Side-chain swaps in a minibinder against a citrus Bet v I/major latex protein

The target is a Bet v I/major latex protein domain-containing protein from Citrus, possibly one domain of a longer chain. The site mixes strands, helix and loops, with greasy side chains lying among charged and polar ones. A binder has to cover the nonpolar surface without stranding polar groups that would otherwise bond to water.

Target sequence: MSLTGQVEAGVEIKAPASTVREYFCSKLHHVSSACPDKVQSVDLLEGEWGKAGSVIFGRYANEGKSDLSCKVIMEEIDYENNKITFKVIEGNLLDQYKSFCCFFQVTPKGEGSFVTWTLKYEKPNENVPEPAAMLQLCVDVTKDVAAKLIPQA

Starting design, a 65-residue minibinder: MSDDISEYVKVTFFLKGRDTPIEAEYYLKDDKIKYEVRIGDKIYTLEVPKGESPIEAIFELLKKQ

Every structure and outcome here comes from computation, and no affinity has been measured.

At the start, the binder's first helix lies against a target helix. Binder Ile55 contacts target Ala132, Leu135 and Gln136, while binder Ser53 hydrogen-bonds to Gln136. In a binder loop, Glu7 forms a salt bridge with target Lys143, and Tyr8 rests against target Phe114. Each variant is compared with the parent sequence, meaning the best design so far, and every swap is in the binder.

The first variant, Phe59→Ile in the helix, leaves predicted binding about the same. The ring reaches target Val7, Glu130 and Ala132, whereas isoleucine keeps only Ala132, and binder Glu56 loses touch with target Ala133. The ring's extra reach seems to be worth little. The parent sequence stays as it is.

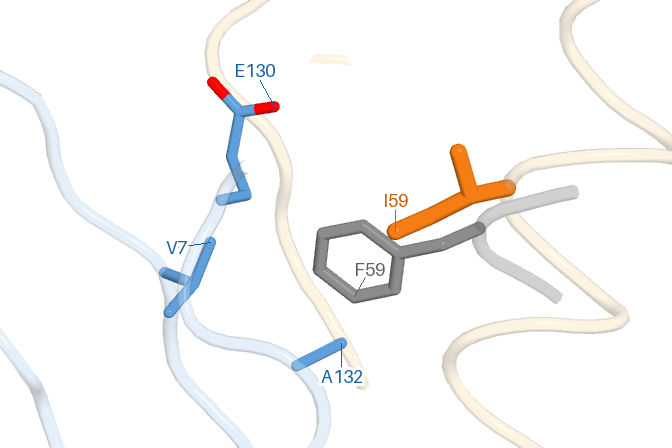
Phe59→Ile near target Val7, Glu130 and Ala132, with the old side chain in gray, the new one in orange and target residues in blue. Here and below, any dashes link polar atoms that lie close in one sampled model; the text goes by what most predictions agree on, which may be fewer bonds.

With Phe14→Gln, in the first strand, the modelled interaction is again essentially unchanged. Phenylalanine has no consistent target contact here, and glutamine only grazes target Gln6. The binder shifts and its Tyr8 meets target Glu12, with no net benefit, so Phe14 stays.

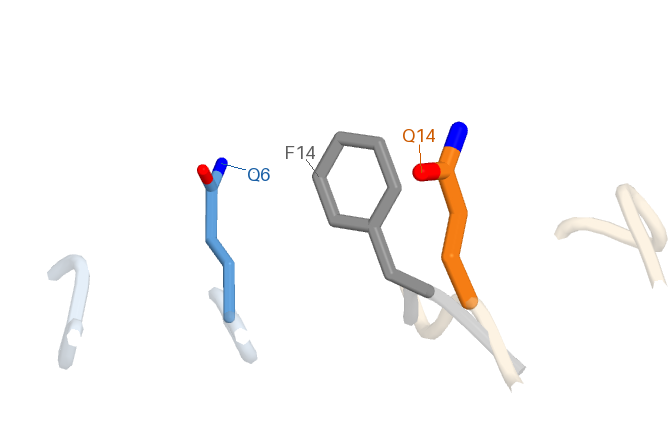
Phe14→Gln beside target Gln6.

The Ile55→Lys variant is predicted to bind more weakly. Isoleucine sits against target Ala132, Leu135 and Gln136, with a backbone hydrogen bond to Gln136. With lysine, the complex can no longer be placed reliably. A charge is probably costly on this largely nonpolar patch, and the swap is dropped.

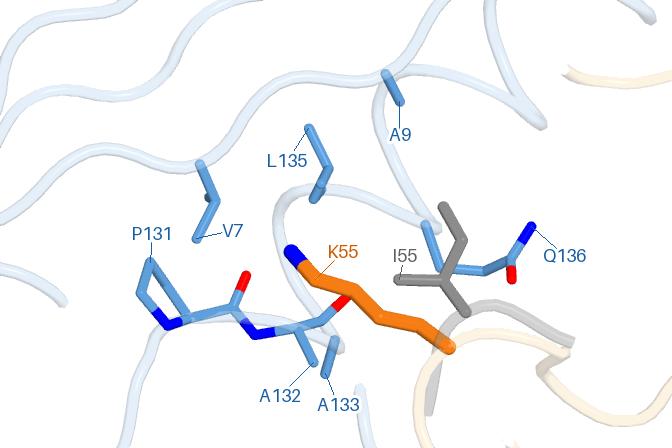
Ile55→Lys laid onto the parent's pose, near target Ala132, Leu135 and Gln136.

Tyr8→Pro, in the loop before the first strand, makes the modelled interaction stronger. The tyrosine's contact with target Phe114 gives way to light brushes with Gly10, Val11 and Glu12, and the binder shifts. Binder Val9 gains contact with target Val139, but the Glu7 salt bridge is lost, as are the contacts of Glu56 with target Ala133 and Phe59 with target Val7. Binder Glu7 and Lys10 also end up near like charges, target Glu12 and Lys109. These contacts alone hardly explain a gain, though proline's restricted backbone may help seat the adjoining strand. This becomes the parent sequence.

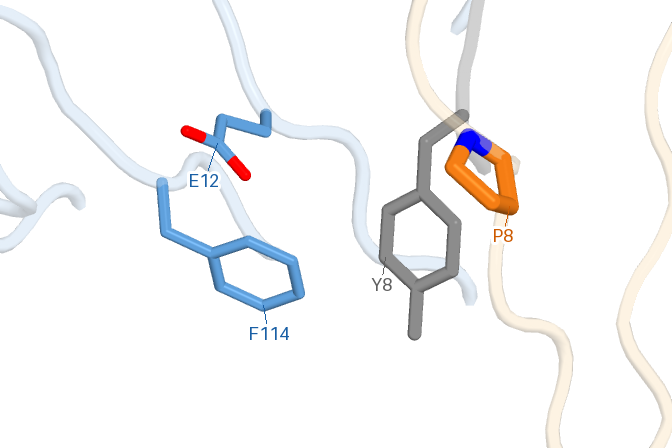
Tyr8→Pro with target Glu12 and Phe114.

Next comes Val9→Met, and predicted binding weakens. Valine, on the first strand, nestles against target Val11 and Val139, while the methionine variant has no dependable docking. Both residues are hydrophobic, so shape is the likelier issue: valine is short, branched and well suited to a strand. Val9 is retained.

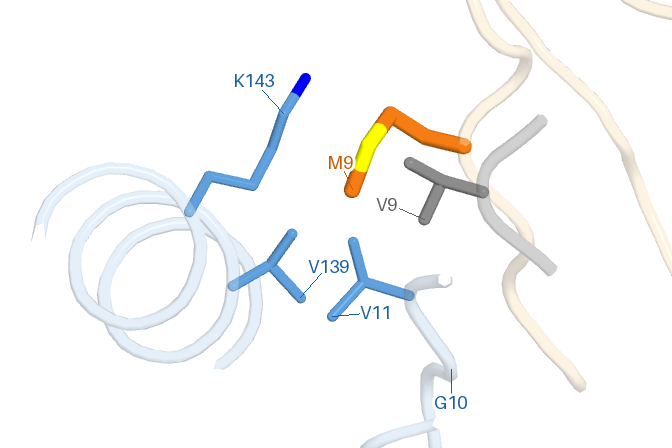
Val9→Met among target Gly10, Val11, Val139 and Lys143.

Swapping Thr12→Asn makes the modelled interaction much weaker. Thr12 pairs with target Glu8 through a backbone hydrogen bond, of the kind that joins strands in a sheet, and the variant's placement is uncertain. Asparagine has the same backbone groups but favors strand geometry much less than threonine, which may undermine the pairing. The swap is discarded.

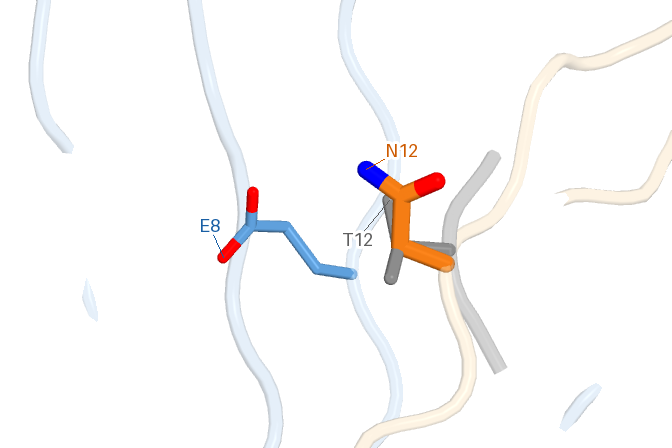
Thr12→Asn next to target Glu8.

A variant combining Tyr26→Phe and Ile55→Leu is predicted to bind far more weakly. Tyr26, on the second strand, hydrogen-bonds to target Gln136, and phenylalanine lacks the hydroxyl. Leucine moves the branch point of the side chain that fits against target Ala132 and Leu135. No trustworthy complex emerges, and either change could be responsible. Neither is kept.

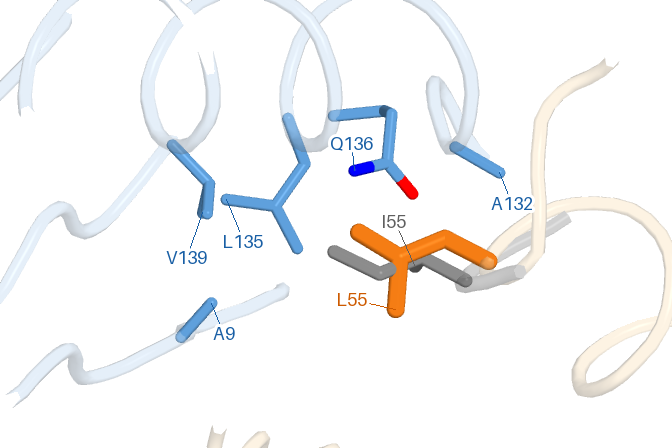
Ile55→Leu near target Ala9, Ala132, Leu135, Gln136 and Val139.

Phe14→Leu together with Phe59→Trp also weakens the modelled interaction greatly. In the current parent, Phe14 lies against target Gln6 and pairs with its backbone, while Phe59 touches target Glu130. The variant finds no convincing position. Leucine might support the strand less well, or tryptophan might crowd the helix contact, but the effects cannot be separated. The parent sequence stands.

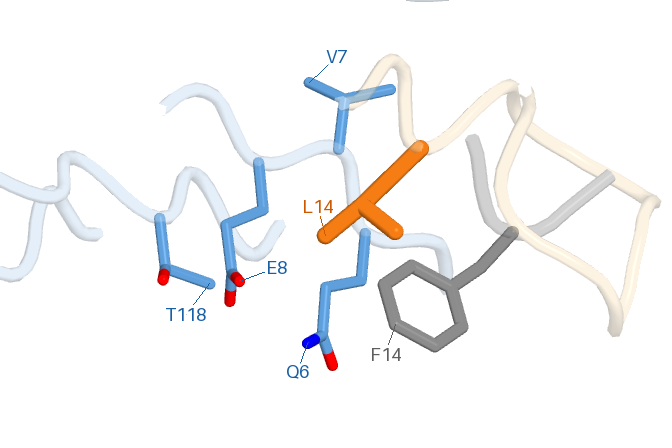
Phe14→Leu laid onto the parent's pose, near target Gln6, Val7 and Glu8.

For Val9→Tyr with Tyr26→Gln, the prediction is weaker binding. The new tyrosine keeps target Val11 but trades Val139 for Lys143. Gln26 only skims target Gln136, Asp140 and Lys143, without the old hydrogen bond. The strand pairing slides too: binder Lys10 switches from target Gly10 to Glu12, and binder Thr12 bonds to Gly10. The like-charge approaches of binder Glu7 and Lys10 disappear, yet that apparently does not compensate. The cost cannot be assigned to either swap, and both are set aside.

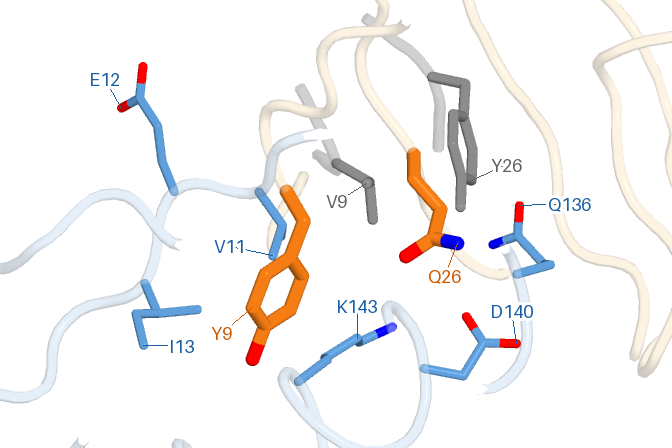
Val9→Tyr and Tyr26→Gln, with the old binder laid onto the new pose, near target Val11, Gln136, Asp140 and Lys143.

With Ile55→Gln, the modelled interaction gets much weaker. Isoleucine's fit against target Ala132, Leu135 and Gln136 is replaced by no well-defined arrangement. Glutamine is neutral, so charge alone cannot account for the sensitivity of this position. Together with the lysine result, this suggests a need for nonpolar surface, and the leucine pair leaves open whether the exact shape matters too. Ile55 remains.

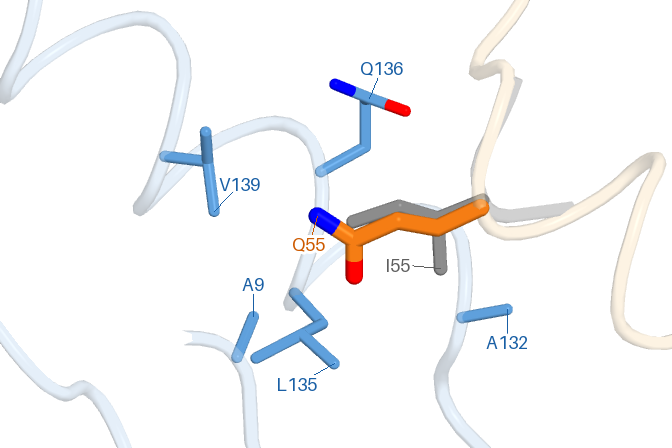
Ile55→Gln laid onto the parent's pose, near target Ala132, Leu135 and Gln136.

The Val11→Ala variant is expected to bind far more weakly. Binder Val11 makes only glancing contact with target Glu8, Ala9 and Leu135, yet the alanine version cannot be docked with any certainty. Such light contacts do not explain the size of the loss. Valine may help hold the strand's shape or the binder's own core, and it stays.

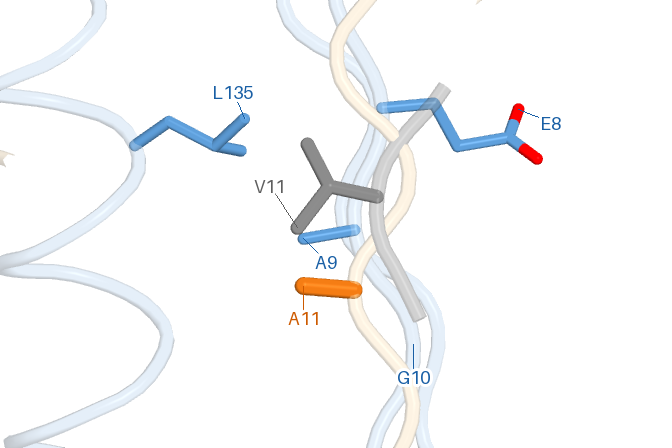
Val11→Ala laid onto the parent's pose, near target Glu8, Ala9, Gly10 and Leu135.

Two loop swaps, Ile5→Asp and Lys16→Phe, give a variant predicted to bind more tightly. Position 5 has no lasting target contact before or after. Lys16 has none either, but phenylalanine reaches target Met1 and Glu126, extending the interface beyond the paired strand. That added surface is a plausible cause, although an indirect effect of Asp5 cannot be excluded. Both swaps enter the parent sequence.

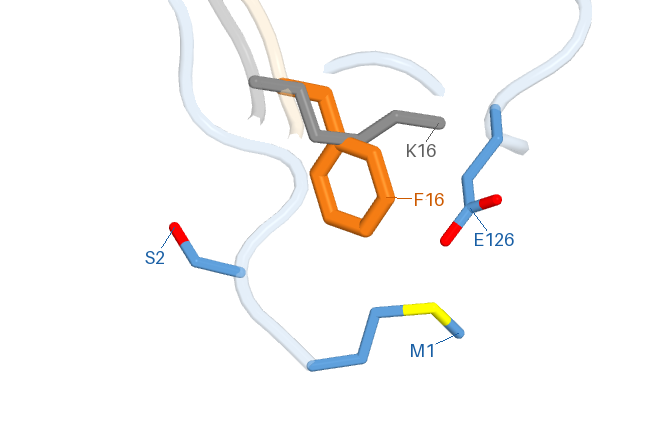
Lys16→Phe near target Met1, Ser2 and Glu126.

Glu7→Lys leaves the modelled interaction far weaker. Binder Glu7 sits in a loop close to target Glu12, so reversing its charge might be expected to turn repulsion into attraction. Instead, the binding arrangement becomes unreliable. The contacts do not explain this, and one unfavorable-looking pair is evidently a poor guide to a residue's whole role. Glu7 is kept.

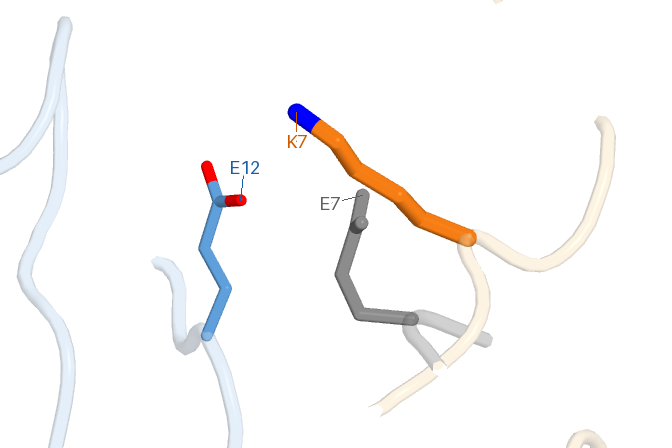
Glu7→Lys laid onto the parent's pose, beside target Glu12.

With Lys10→Tyr, the binder is predicted to bind more tightly. The backbone hydrogen bond to target Gly10 survives, and the new ring lies against target Phe114. Tyrosine suits a strand and offers a broad face to an aromatic neighbor, so it probably adds packing while preserving the pairing. The variant becomes the parent sequence.

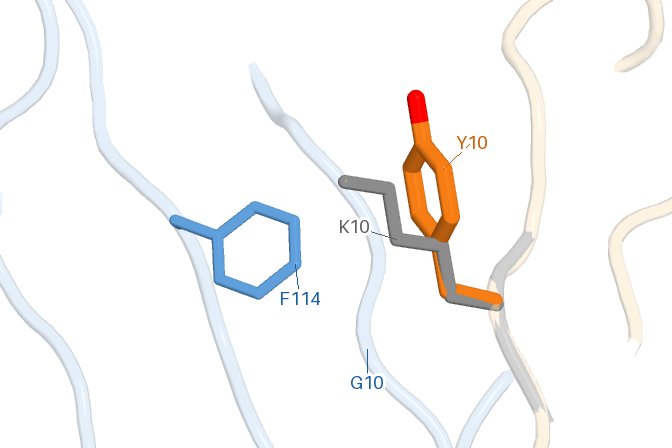
Lys10→Tyr with target Gly10 and Phe114.

Phe16→Met makes no clear difference to predicted binding. In this parent the ring rests against target Leu3, whereas methionine contacts Glu126, and binder Thr12 gains side contact with target Glu8. This loop position seems able to use different partners and to accept either sizeable nonpolar residue. Phe16 stays.

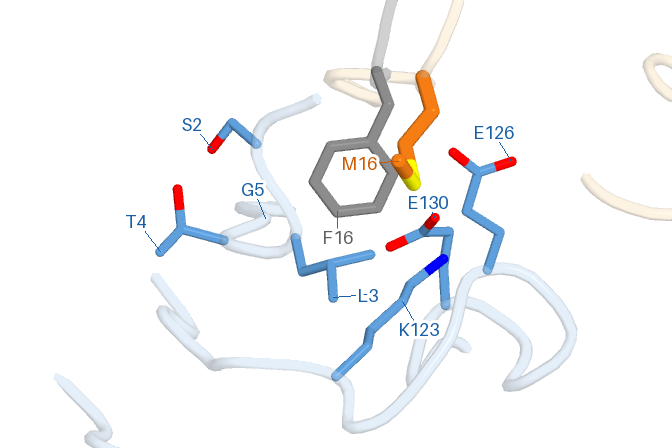
Phe16→Met near target Leu3, Thr4, Glu126 and Glu130.

After Pro54→Trp, the modelled interaction is much weaker. Proline, at the start of the helix, sits against target Gln136, which also hydrogen-bonds to binder Tyr26, Ser53 and the Ile55 backbone. The tryptophan variant has no credible docking. Its bulk may disrupt this cluster, and the helix also loses a residue well suited to its first turn. The swap is rejected.

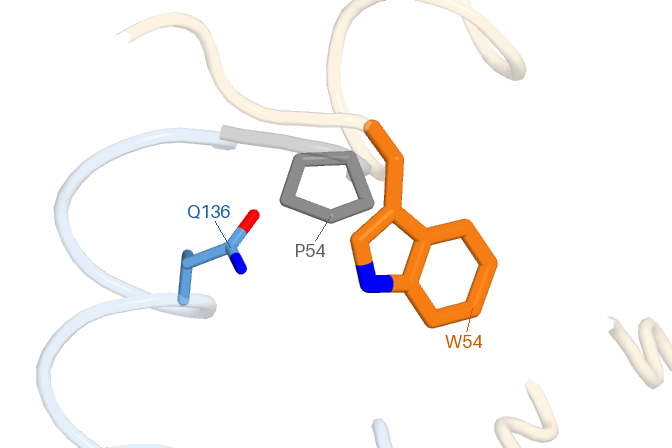
Pro54→Trp beside target Gln136.

The Phe59→Leu variant is predicted to bind more tightly. The ring's contact with target Glu130 gives way to light touches on Glu130 and Ala132, and binder Lys63, further along the helix, gains a salt bridge with Glu130. The smaller side chain may make room for that pair. Isoleucine brought no such gain, but it differs in shape, suits helices less well and was tried in an earlier pose. Leu59 joins the parent sequence.

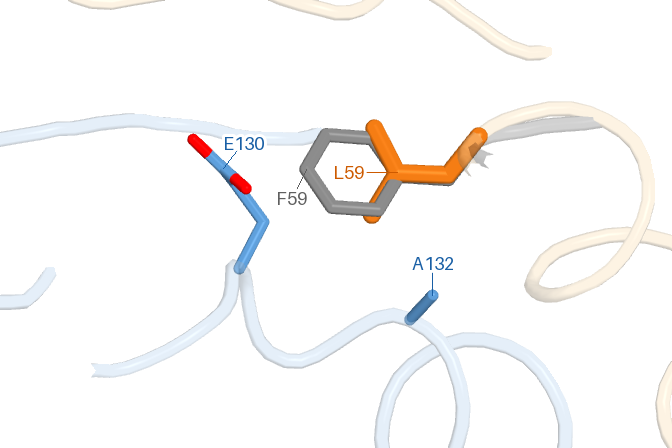
Phe59→Leu near target Glu130 and Ala132.

With Leu59→Asp, predicted binding becomes far weaker. Leucine's light contacts with target Glu130 and Ala132 vanish, aspartate finds no stable partner, and the binder adopts a different pose. A negative charge is probably unwelcome near Glu130, and aspartate is also poor at sustaining a helix. Leu59 is retained.

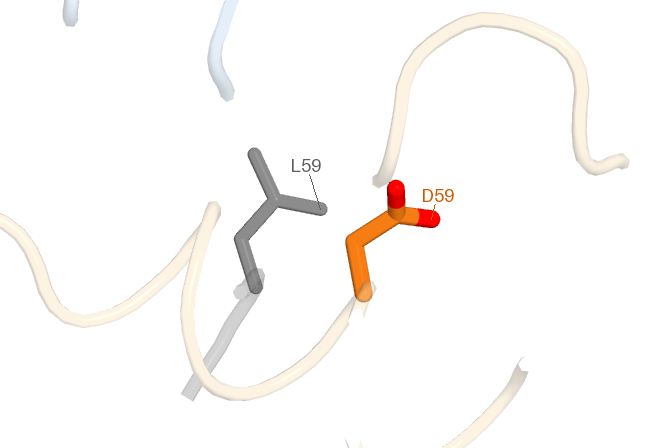
Leu59→Asp with the old binder laid onto the new pose, where no target residue is close enough to be drawn.

The best design carries Ile5→Asp, Tyr8→Pro, Lys10→Tyr, Lys16→Phe and Phe59→Leu. It is predicted to bind far more tightly than the starting design, and its interface is modelled with confidence.

Final sequence: MSDDDSEPVYVTFFLFGRDTPIEAEYYLKDDKIKYEVRIGDKIYTLEVPKGESPIEAILELLKKQ

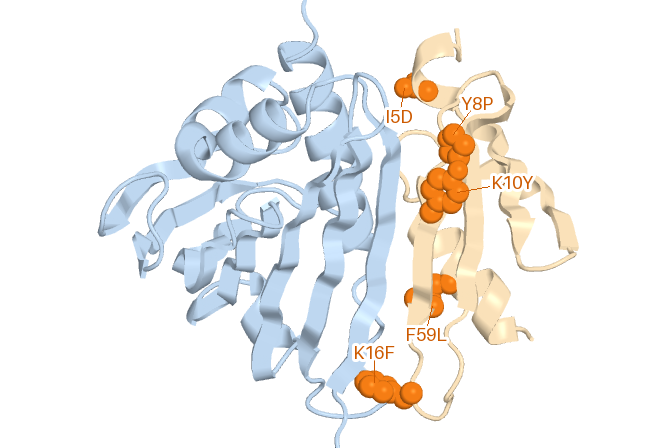
The final complex, with the target in pale blue, the binder in pale orange and side chains that differ from the start as orange spheres.

For this target, the predictions favor a binder that pairs a strand with the target's strand and also grips its helix. Binder positions 10, 12 and 14 bond to the backbones of target Gly10, Glu8 and Gln6. Strand-friendly side chains suit this stretch: compact valines at 9 and 11, threonine at 12, and tyrosine at 10 to meet target Phe114. Proline is favored at 8, and either phenylalanine or methionine serves at 16.

At the target helix, the models favor nonpolar Ile55 against target Ala132 and Leu135, with binder Tyr26, Ser53 and Pro54 gathered around target Gln136. Leucine at 59 is preferred to phenylalanine, and comes with a salt bridge from binder Lys63 to target Glu130. The predictions argue against polar or charged side chains at 55, great bulk at 54, aspartate at 59, a longer residue at 9, alanine at 11 and asparagine at 12. They also disfavor turning binder Glu7 into lysine, however inviting the nearby target Glu12 makes that swap look.